# An antibody Fv at the surface of a GPW/gp25 family protein

The starting design is an antibody Fv set against a GPW/gp25 family protein from Methanolacinia. All structures and binding outcomes here come from computation, and none is measured.

Target sequence: MSKAVKIDENGDTLIDTAGRIRSVSGHEKIIQDLTVLLRSVKGSLPFDTTFGTEDFPEMNNPSSKIMGNAVYAAILQHPDVSDIRDLQVSKEGRMMYVSLTVLLNDGADVDMEMLV

Starting design: VH: EVQLQESGPSLVKPSQTLSLTCSVTGDSRRSVEYSWIRKFPGNKLEYMGYITIFDLTLYHPSLKSRISITRDTSKNQYYLQLNSVTTEDTATYYCARDRLVYWGQGTSVTVSS VL: DIVLTQSPATLSVTPGDSVSLSCRASQSVGDRLHWYQQKSHESPRLLIKYVSTSMSGIPSRFSGSGSGTDFTLSINSVETEDFGMYFCQQSYSDPFTFGGGTKLEIK

Structure prediction before any mutation:
């Protein structure tokens, strides 16, 4: 099980009260990795509705299907993930809501819910 | 407990379309991806393709021109169509979920005149 | 397509023997290698995922090892219920592919 630098809900490095950088390992590290991954997936999707909405509205407001498949494909690339269950993905304003169960290679199940 | 059951004809004539149904029961937790696999005489297994609950499909390149995988969420059913069959499509057909963890019992299909 | 070559094609043993089944990939599949058992008139059953992780309910006499291109399924002290077909399968690259199988049979 590898380690990584711990980050807060905004993606910023967490520092303890002694000024040292915090780290994460185990399931907490996997959850952090997937949270960062999902923010990257959201950023690659066209959530803005400025120009082009008249011509291609679906491209400016990605459907749950486009978001769902992008999230599914991305999470499966994580080396510690074996599968996903109960995946729900929807657009909540300019945010992406995700709820799922992640099945890990070590046989554990991890429930995750987030708005990114 | 999750159970998958394949159903459809056991005999199909060459050049016709093979249509099979996978019915899923006992699933308190839903998979994202549902797959079709076939086993030829001689024990060779071939992964045919999948559909996700978001309607993304992926097909084996050798089948891409003839295969269609679809779903009906309200019935919890997943469908395989294979067009223009030949005797080489004679096989036992399985559906599976959870990336090949749970398999149906399989249905034997013979393609012959 | 990634070719998985299983050897031997047939392995005849007496209950109580320990055996090893080989799977070789035509290119590296990392740890994306899985083992299935199929008994007569049954569907395949996943035994081992990701090289060495046993599925729930699989007897401890089954274990997997290997990496990259060379993988082994080991059965310590074969029991009568173990006879049947064994397949490896890779999930590294589309399309997923299966090995040709090893038949484990009673001597």

Numbering is sequential along each chain, and binder residues carry a VH or VL label. CDR-H2 lies on the target's helix around Lys65, Asn69 and Tyr72. CDR-H1 spans Tyr72 and the stretch from Ile84 to Leu87, where VH Arg30 makes a backbone hydrogen bond with Asp86. CDR-H3 sits by Leu76, Asp83 and Arg85, while VL Tyr50 rests on Ser82 and Asn105. Each mutant is built from the running best, initially this design, and compared with it.

## CDR-H2 and residues behind the contact surface

Suppose VH I53F and VH F54D are introduced together. VH Ile53 grazes the target's Leu87, while VH Phe54 packs against Lys65, Gly68, Asn69 and Leu87, its backbone hydrogen-bonding to Asn69. What happens to binding?

Predicted binding drops sharply, and the model cannot place the mutant reliably. Putting a charge where a ring was nestled is a plausible cause, though the pair cannot separate the two effects.

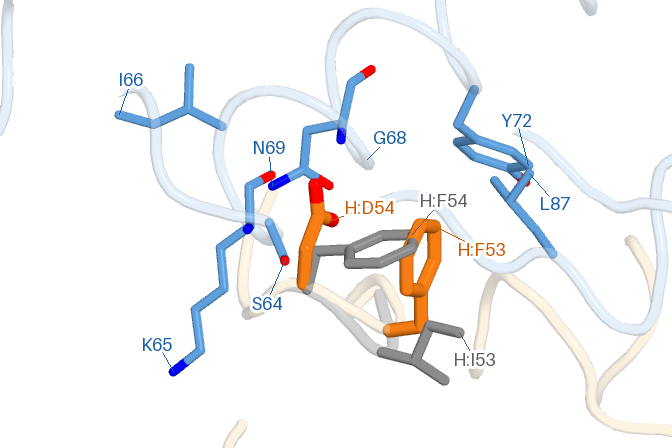
VH F54D and I53F are overlaid on the earlier pose near Lys65, Asn69 and Leu87, with old side chains gray, new ones orange and target residues blue. In every panel, a dashed line is a polar contact in that particular model; the description keeps to bonds found in a majority of the models.

Neither VH Tyr34 nor VL Tyr92 steadily touches the target. What do VH Y34W and VL Y92N together do to binding?

They weaken it in the prediction. The new residues also lack steady contacts, but VH Arg30 takes over the salt bridge to Asp86 from VH Arg29, which also loses Thr101. This suggests an indirect shift in CDR-H1.

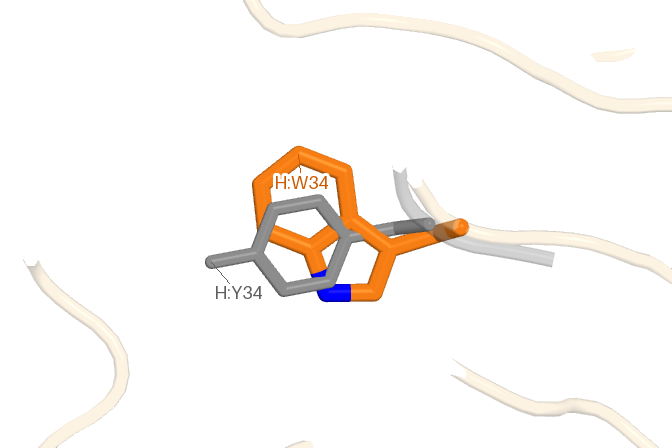
VH Y34W is shown with no target residue near enough to draw.

VH F54D alone removes the ring lying against Lys65, Gly68, Asn69 and Leu87. Which binds more tightly, this mutant or the running best?

The running best is predicted to, by a wide margin, and the mutant has no dependable pose. This substitution is therefore damaging by itself. Aspartate probably cannot cover the flat patch by Gly68 and Leu87, and is costly to strip of water.

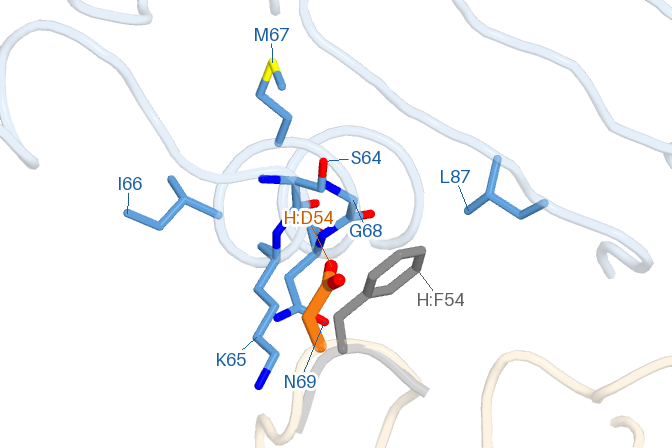
VH F54D is overlaid on the earlier pose beside Lys65, Gly68, Asn69 and Leu87.

## Around the target's Asn105 and Arg85

VL Asp31 has no steady target contact, and VL Tyr50 rests on Ser82 and Asn105. Does binding rise after VL D31T with VL Y50S?

Yes, predicted binding rises, and both substitutions enter the running best. VL Ser50 hydrogen-bonds to and packs against Asn105, and VL Thr31 brushes Pro79 and Asn105. The unchanged VL Arg32 gains hydrogen bonds to the backbone of Leu76, His78 and Val81. Less bulk or less negative charge may let VL settle closer, but neither substitution is isolated.

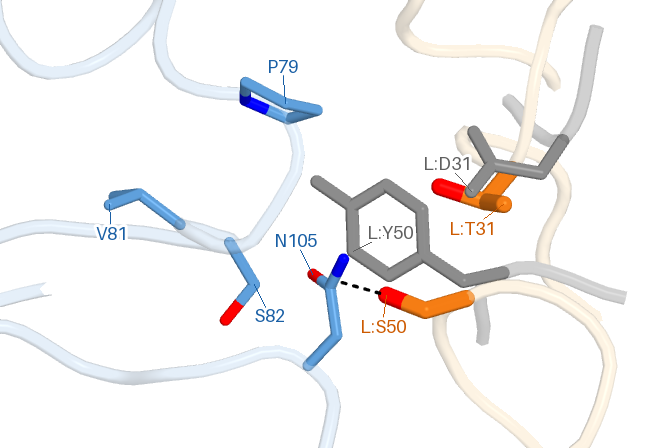
VL Y50S and D31T appear with Pro79, Val81, Ser82 and Asn105.

VH Asp98 packs against and forms a salt bridge with Arg85, but also lies near the like-charged Asp83. Does the VH D98G mutant retain, exceed or fall short of the running best's binding?

It exceeds it in the model and becomes the running best. The glycine only skims Asp83. Relief from crowding and charge repulsion may outweigh the lost salt bridge.

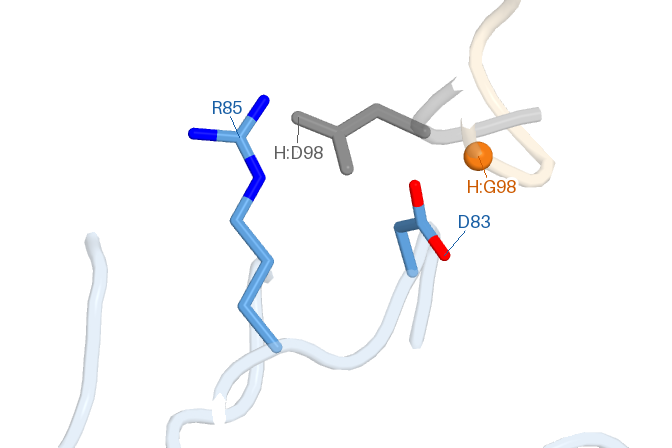
VH D98G is drawn beside Asp83 and Arg85.

## CDR-H1 and CDR-H2 along the helix and strand

VH Arg29 leans on Arg85, and VH Val32 fits against Tyr72, Ile84 and Leu87. What would you expect from VH R29H with VH V32L?

Expect much weaker binding. VH His29 only brushes Asp86, VH Leu32 keeps valine's three partners, and VL Thr31 loses a hydrogen bond to Asn105. Leucine may be too large for the site, or the arginine may be missed.

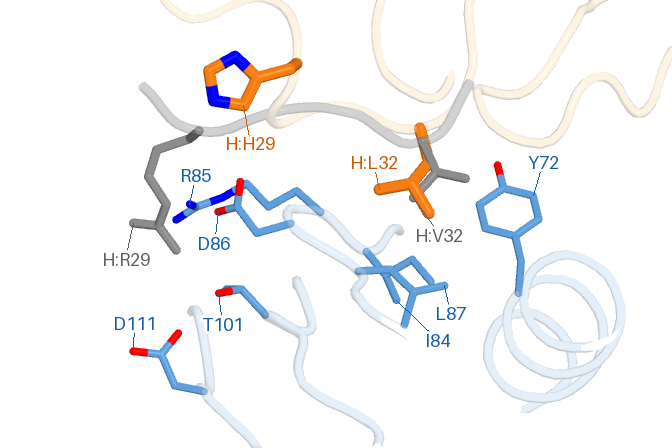
VH V32L and R29H are shown with Tyr72, Ile84, Arg85, Asp86 and Leu87.

VH Leu56 rests on Asn69. If VH L56G is introduced, what happens to binding?

Predicted binding stays about level, and the substitution is not kept. Glycine hardly reaches Asn69, and VL Thr53 loses its packing against Asp106. Leucine's contact with a polar side chain apparently contributes little.

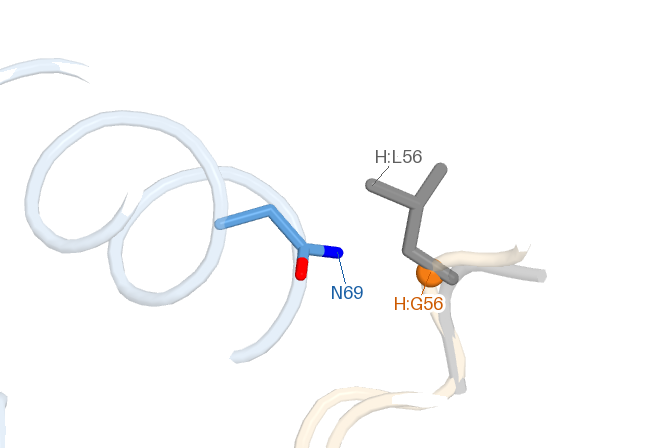
VH L56G appears next to Asn69.

VH Thr52 hydrogen-bonds to Asn69 and packs against Tyr72, while VL Ser50 now hydrogen-bonds to Ser82 and Asn105. What do VH T52L and VL S50H together do to binding?

They greatly weaken predicted binding, leaving no trustworthy pose. Each replaces a small, hydrogen-bonding hydroxyl side chain with something bulkier, so either could disturb the fit.

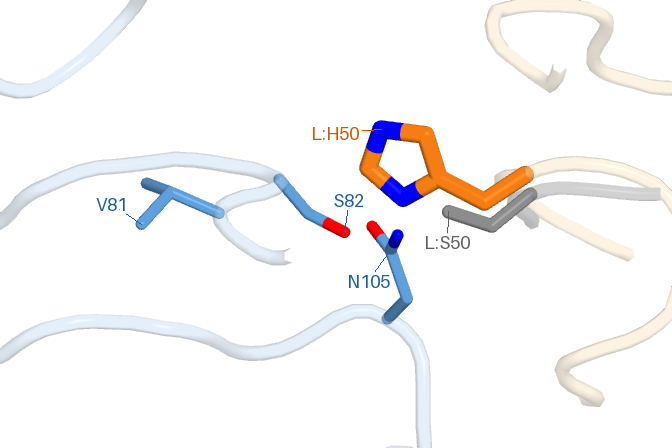
VL S50H is overlaid on the earlier pose near Val81, Ser82 and Asn105.

VH Ser28 grazes Asp86, and VH Phe54 covers its patch between the helix and Leu87. Which binds more tightly, a mutant with VH S28A and VH F54H, or the running best?

The model strongly favors the running best and finds no reliable placement for the mutant. Histidine keeps a ring, but a smaller, more polar one that may cover the patch poorly. The alanine could also contribute.

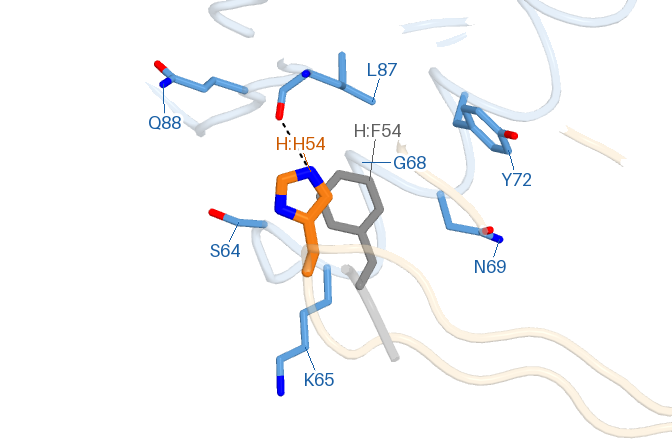
VH F54H is drawn with Lys65, Gly68, Asn69, Tyr72 and Leu87.

## Across CDR-L1 and the VH loops

VL Arg32 hydrogen-bonds to the backbone of Leu76, His78 and Val81. Does binding rise after VL R32Q?

No, it is predicted to fall steeply. Glutamine only grazes Val81, and VL Thr31 loses its bond to Asn105. Arginine's long reach and multiple donors probably suit the backbone carbonyls at the end of this helix, which a shorter, neutral amide cannot bridge.

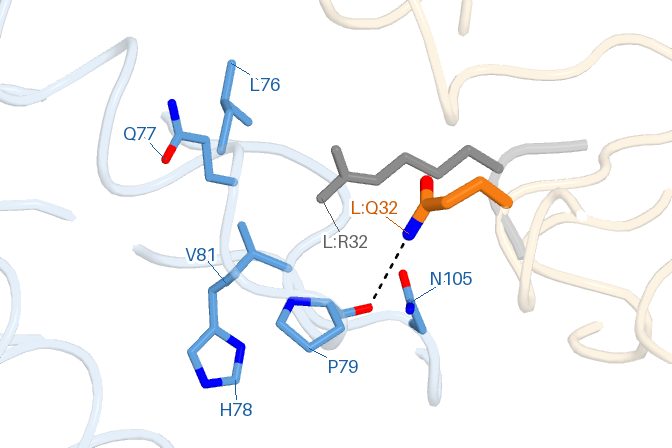
VL R32Q is shown among Leu76, His78, Pro79 and Val81.

VH Gly98 just skims Asp83. Does the VH G98M mutant retain, exceed or fall short of the running best's binding?

Its computed binding falls far short. Methionine makes only glancing contact with Asp83, Arg85 and Leu103. Since glycine also outdoes aspartate, this position seems to need minimal bulk or glycine's backbone freedom.

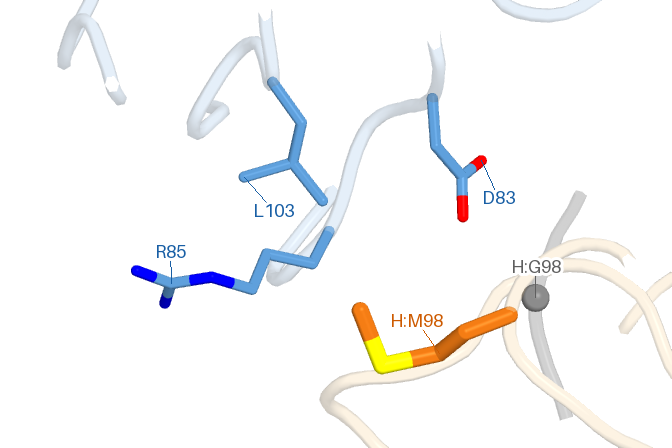
VH G98M appears with Asp83, Arg85 and Leu103.

VH Val32 packs against Tyr72, Ile84 and Leu87, while VH Tyr102 has no steady target contact. What would you expect from VH V32T with VH Y102I?

Expect weaker binding. Threonine keeps Tyr72 but loses Ile84 and Leu87, and VH Ile102 makes no steady contact. A hydroxyl may suit this hydrophobic site poorly, although the second substitution could share the cost.

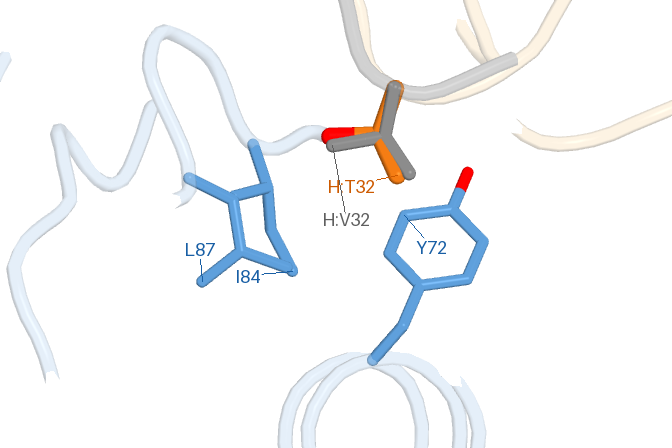
VH V32T is drawn against Tyr72, Ile84 and Leu87.

Suppose VH F54D is combined with VH R97K. VH Phe54 lies on the helix and Leu87, whereas VH Arg97 has no lasting target contact. What happens to binding?

Predicted binding decreases greatly, with no credible pose. The earlier result for VH F54D alone could account for this, so little is learned about the lysine.

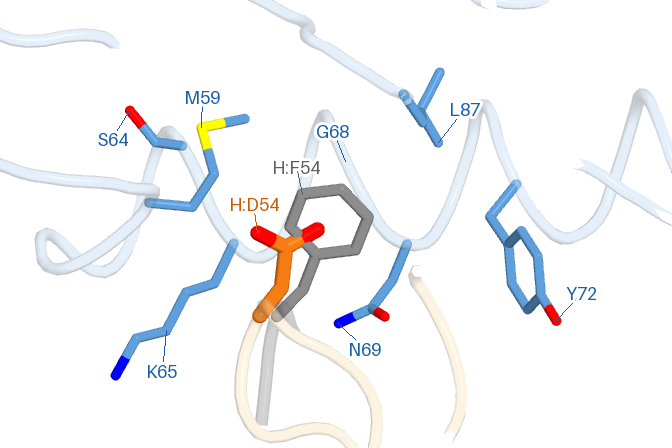
VH F54D is overlaid on the earlier pose near Lys65, Gly68, Asn69 and Leu87.

VH Leu56 rests on Asn69, and VL Arg32 bonds to the backbone of Leu76, His78 and Val81. What do VH L56P and VL R32K together do to binding?

They weaken it severely in the model. Proline still packs against Asn69, but the lysine merely brushes Gln77. VL Lys49 gains a bond to Val81's backbone, while VH Thr52, VH Arg99 and VL Thr31 each lose a contact. As with glutamine, the three arginine bonds vanish, suggesting that charge alone cannot replace them, though proline may also distort CDR-H2.

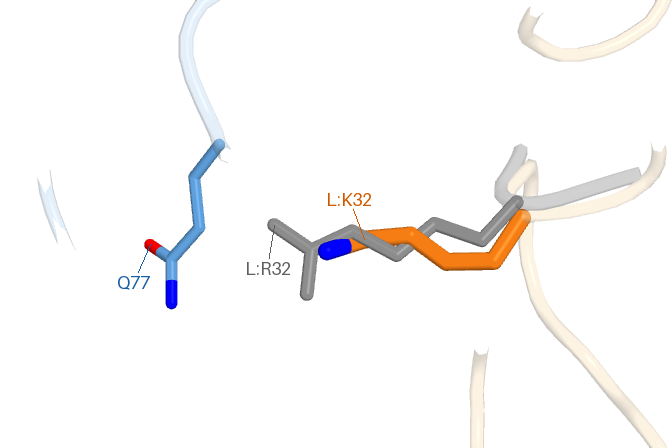
VL R32K is shown near Gln77, with the old binder overlaid on the new pose.

## The rim of the interface and CDR-H2

VL Thr31 hydrogen-bonds to Asn105. Which binds more tightly, the VL T31P mutant or the running best?

Neither, as their predicted binding looks equivalent, so threonine stays. Proline packs against Asn105 instead, which suggests that this hydrogen bond is replaceable.

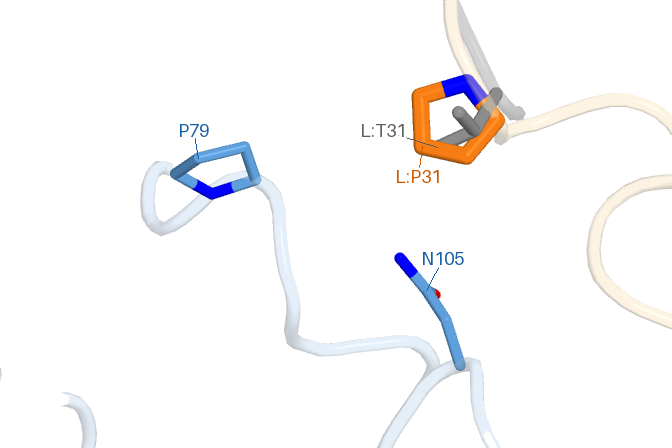
VL T31P appears beside Pro79 and Asn105.

VH Val101 and VH Tyr102, at the end of CDR-H3, have no steady target contacts. Does binding rise after VH V101A with VH Y102W?

Yes, it rises in the prediction, and both join the running best. Neither new residue steadily touches the target, so contacts do not explain the gain. An effect on the shape of CDR-H3 is possible.

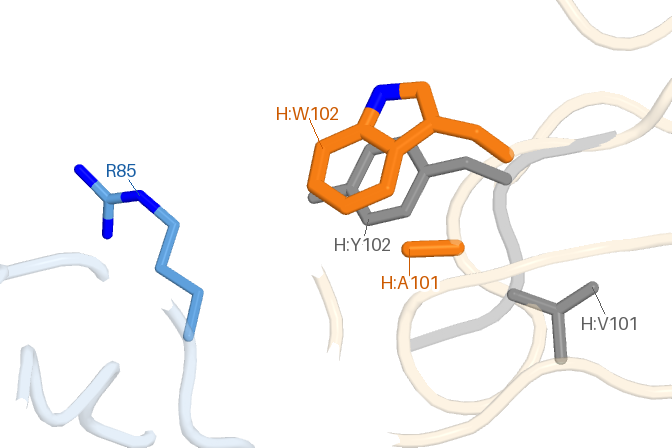
VH Y102W and V101A are drawn with Arg85.

VH Ser31 makes no steady contact with the target. Does the VH S31G mutant retain, exceed or fall short of the running best's binding?

It is predicted to fall well short. Glycine grazes Arg85, VH Glu33 gains packing against Tyr72, and VH Arg97 presses against the like-charged Arg85. VH Arg99 and VL Lys49 both lose contacts with Ser82. The serine may help hold CDR-H1 in shape, with effects across the interface.

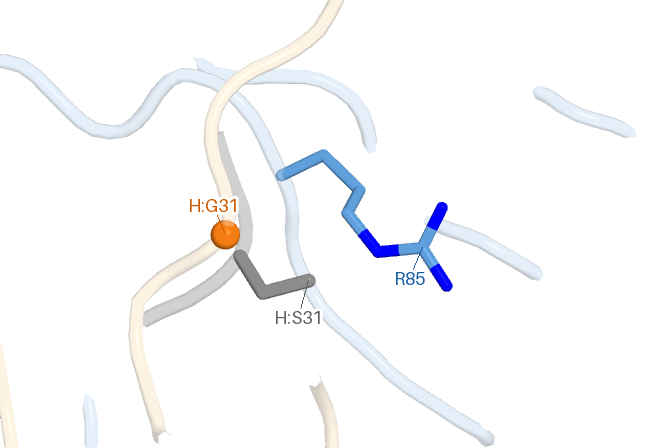
VH S31G is shown near Arg85.

VH Phe54 packs against Lys65, Gly68, Asn69 and Leu87, and VH Asp55 forms a salt bridge with Lys65. What would you expect from VH F54L with VH D55M?

Expect far weaker binding, with no pose the model can settle on. Leucine is hydrophobic but lacks a flat ring, and methionine cannot form the salt bridge. Either loss could be responsible.

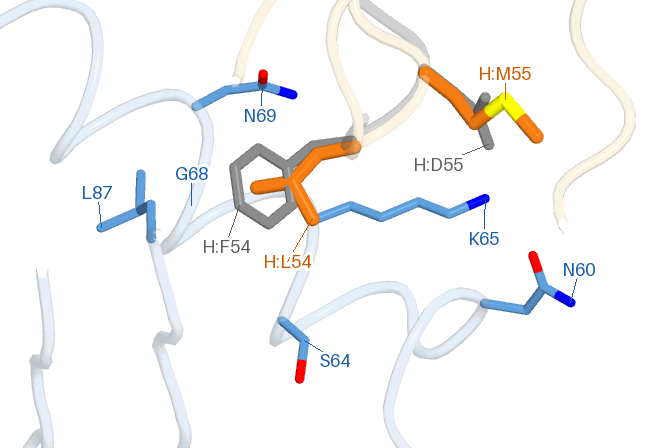
VH F54L and D55M are overlaid on the earlier pose near Lys65, Gly68, Asn69 and Leu87.

## What this target wants from a binder

The best design overall carries VH D98G, V101A and Y102W with VL D31T and Y50S. It has a confidently modelled interface and is predicted to bind far better than the start.

Final design: VH: EVQLQESGPSLVKPSQTLSLTCSVTGDSRRSVEYSWIRKFPGNKLEYMGYITIFDLTLYHPSLKSRISITRDTSKNQYYLQLNSVTTEDTATYYCARGRLAWWGQGTSVTVSS VL: DIVLTQSPATLSVTPGDSVSLSCRASQSVGTRLHWYQQKSHESPRLLIKSVSTSMSGIPSRFSGSGSGTDFTLSINSVETEDFGMYFCQQSYSDPFTFGGGTKLEIK

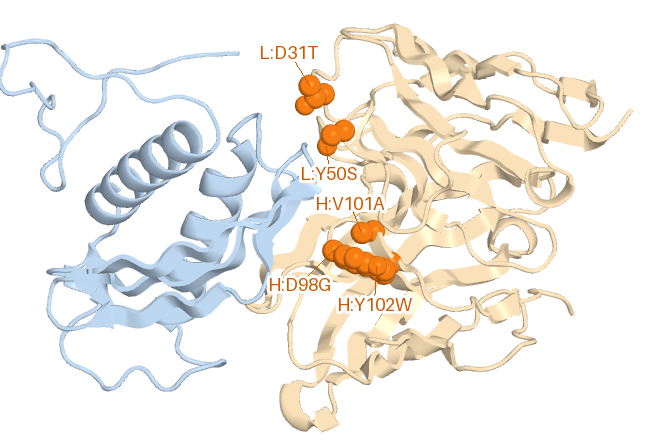
The final complex shows the target in pale blue, the binder in pale orange and the side chains that differ from the start as orange spheres.

The predictions favor a flat, nonpolar ring at VH Phe54, over the target's Gly68 and Leu87, and an arginine at VL 32 to reach the backbone of Leu76, His78 and Val81. They also favor glycine at VH 98 beside Asp83, and serine over glycine at VH 31. Single substitutions support each of these preferences.

Paired substitutions point less firmly to a compact hydrophobic valine at VH 32, small hydroxyl side chains at VH 52 and VL 50, and an acid at VH 55 facing Lys65. Alanine at VH 101 and tryptophan at VH 102 are favored together, without steady contact. VH 56 tolerates glycine, and VL 31 tolerates proline.

The modelled results argue against a polar or acidic residue at VH 54, bulk or negative charge at VH 98, and any shortening of VL Arg32. They also advise caution with residues that make no steady contact, since changing these can move predicted binding either way.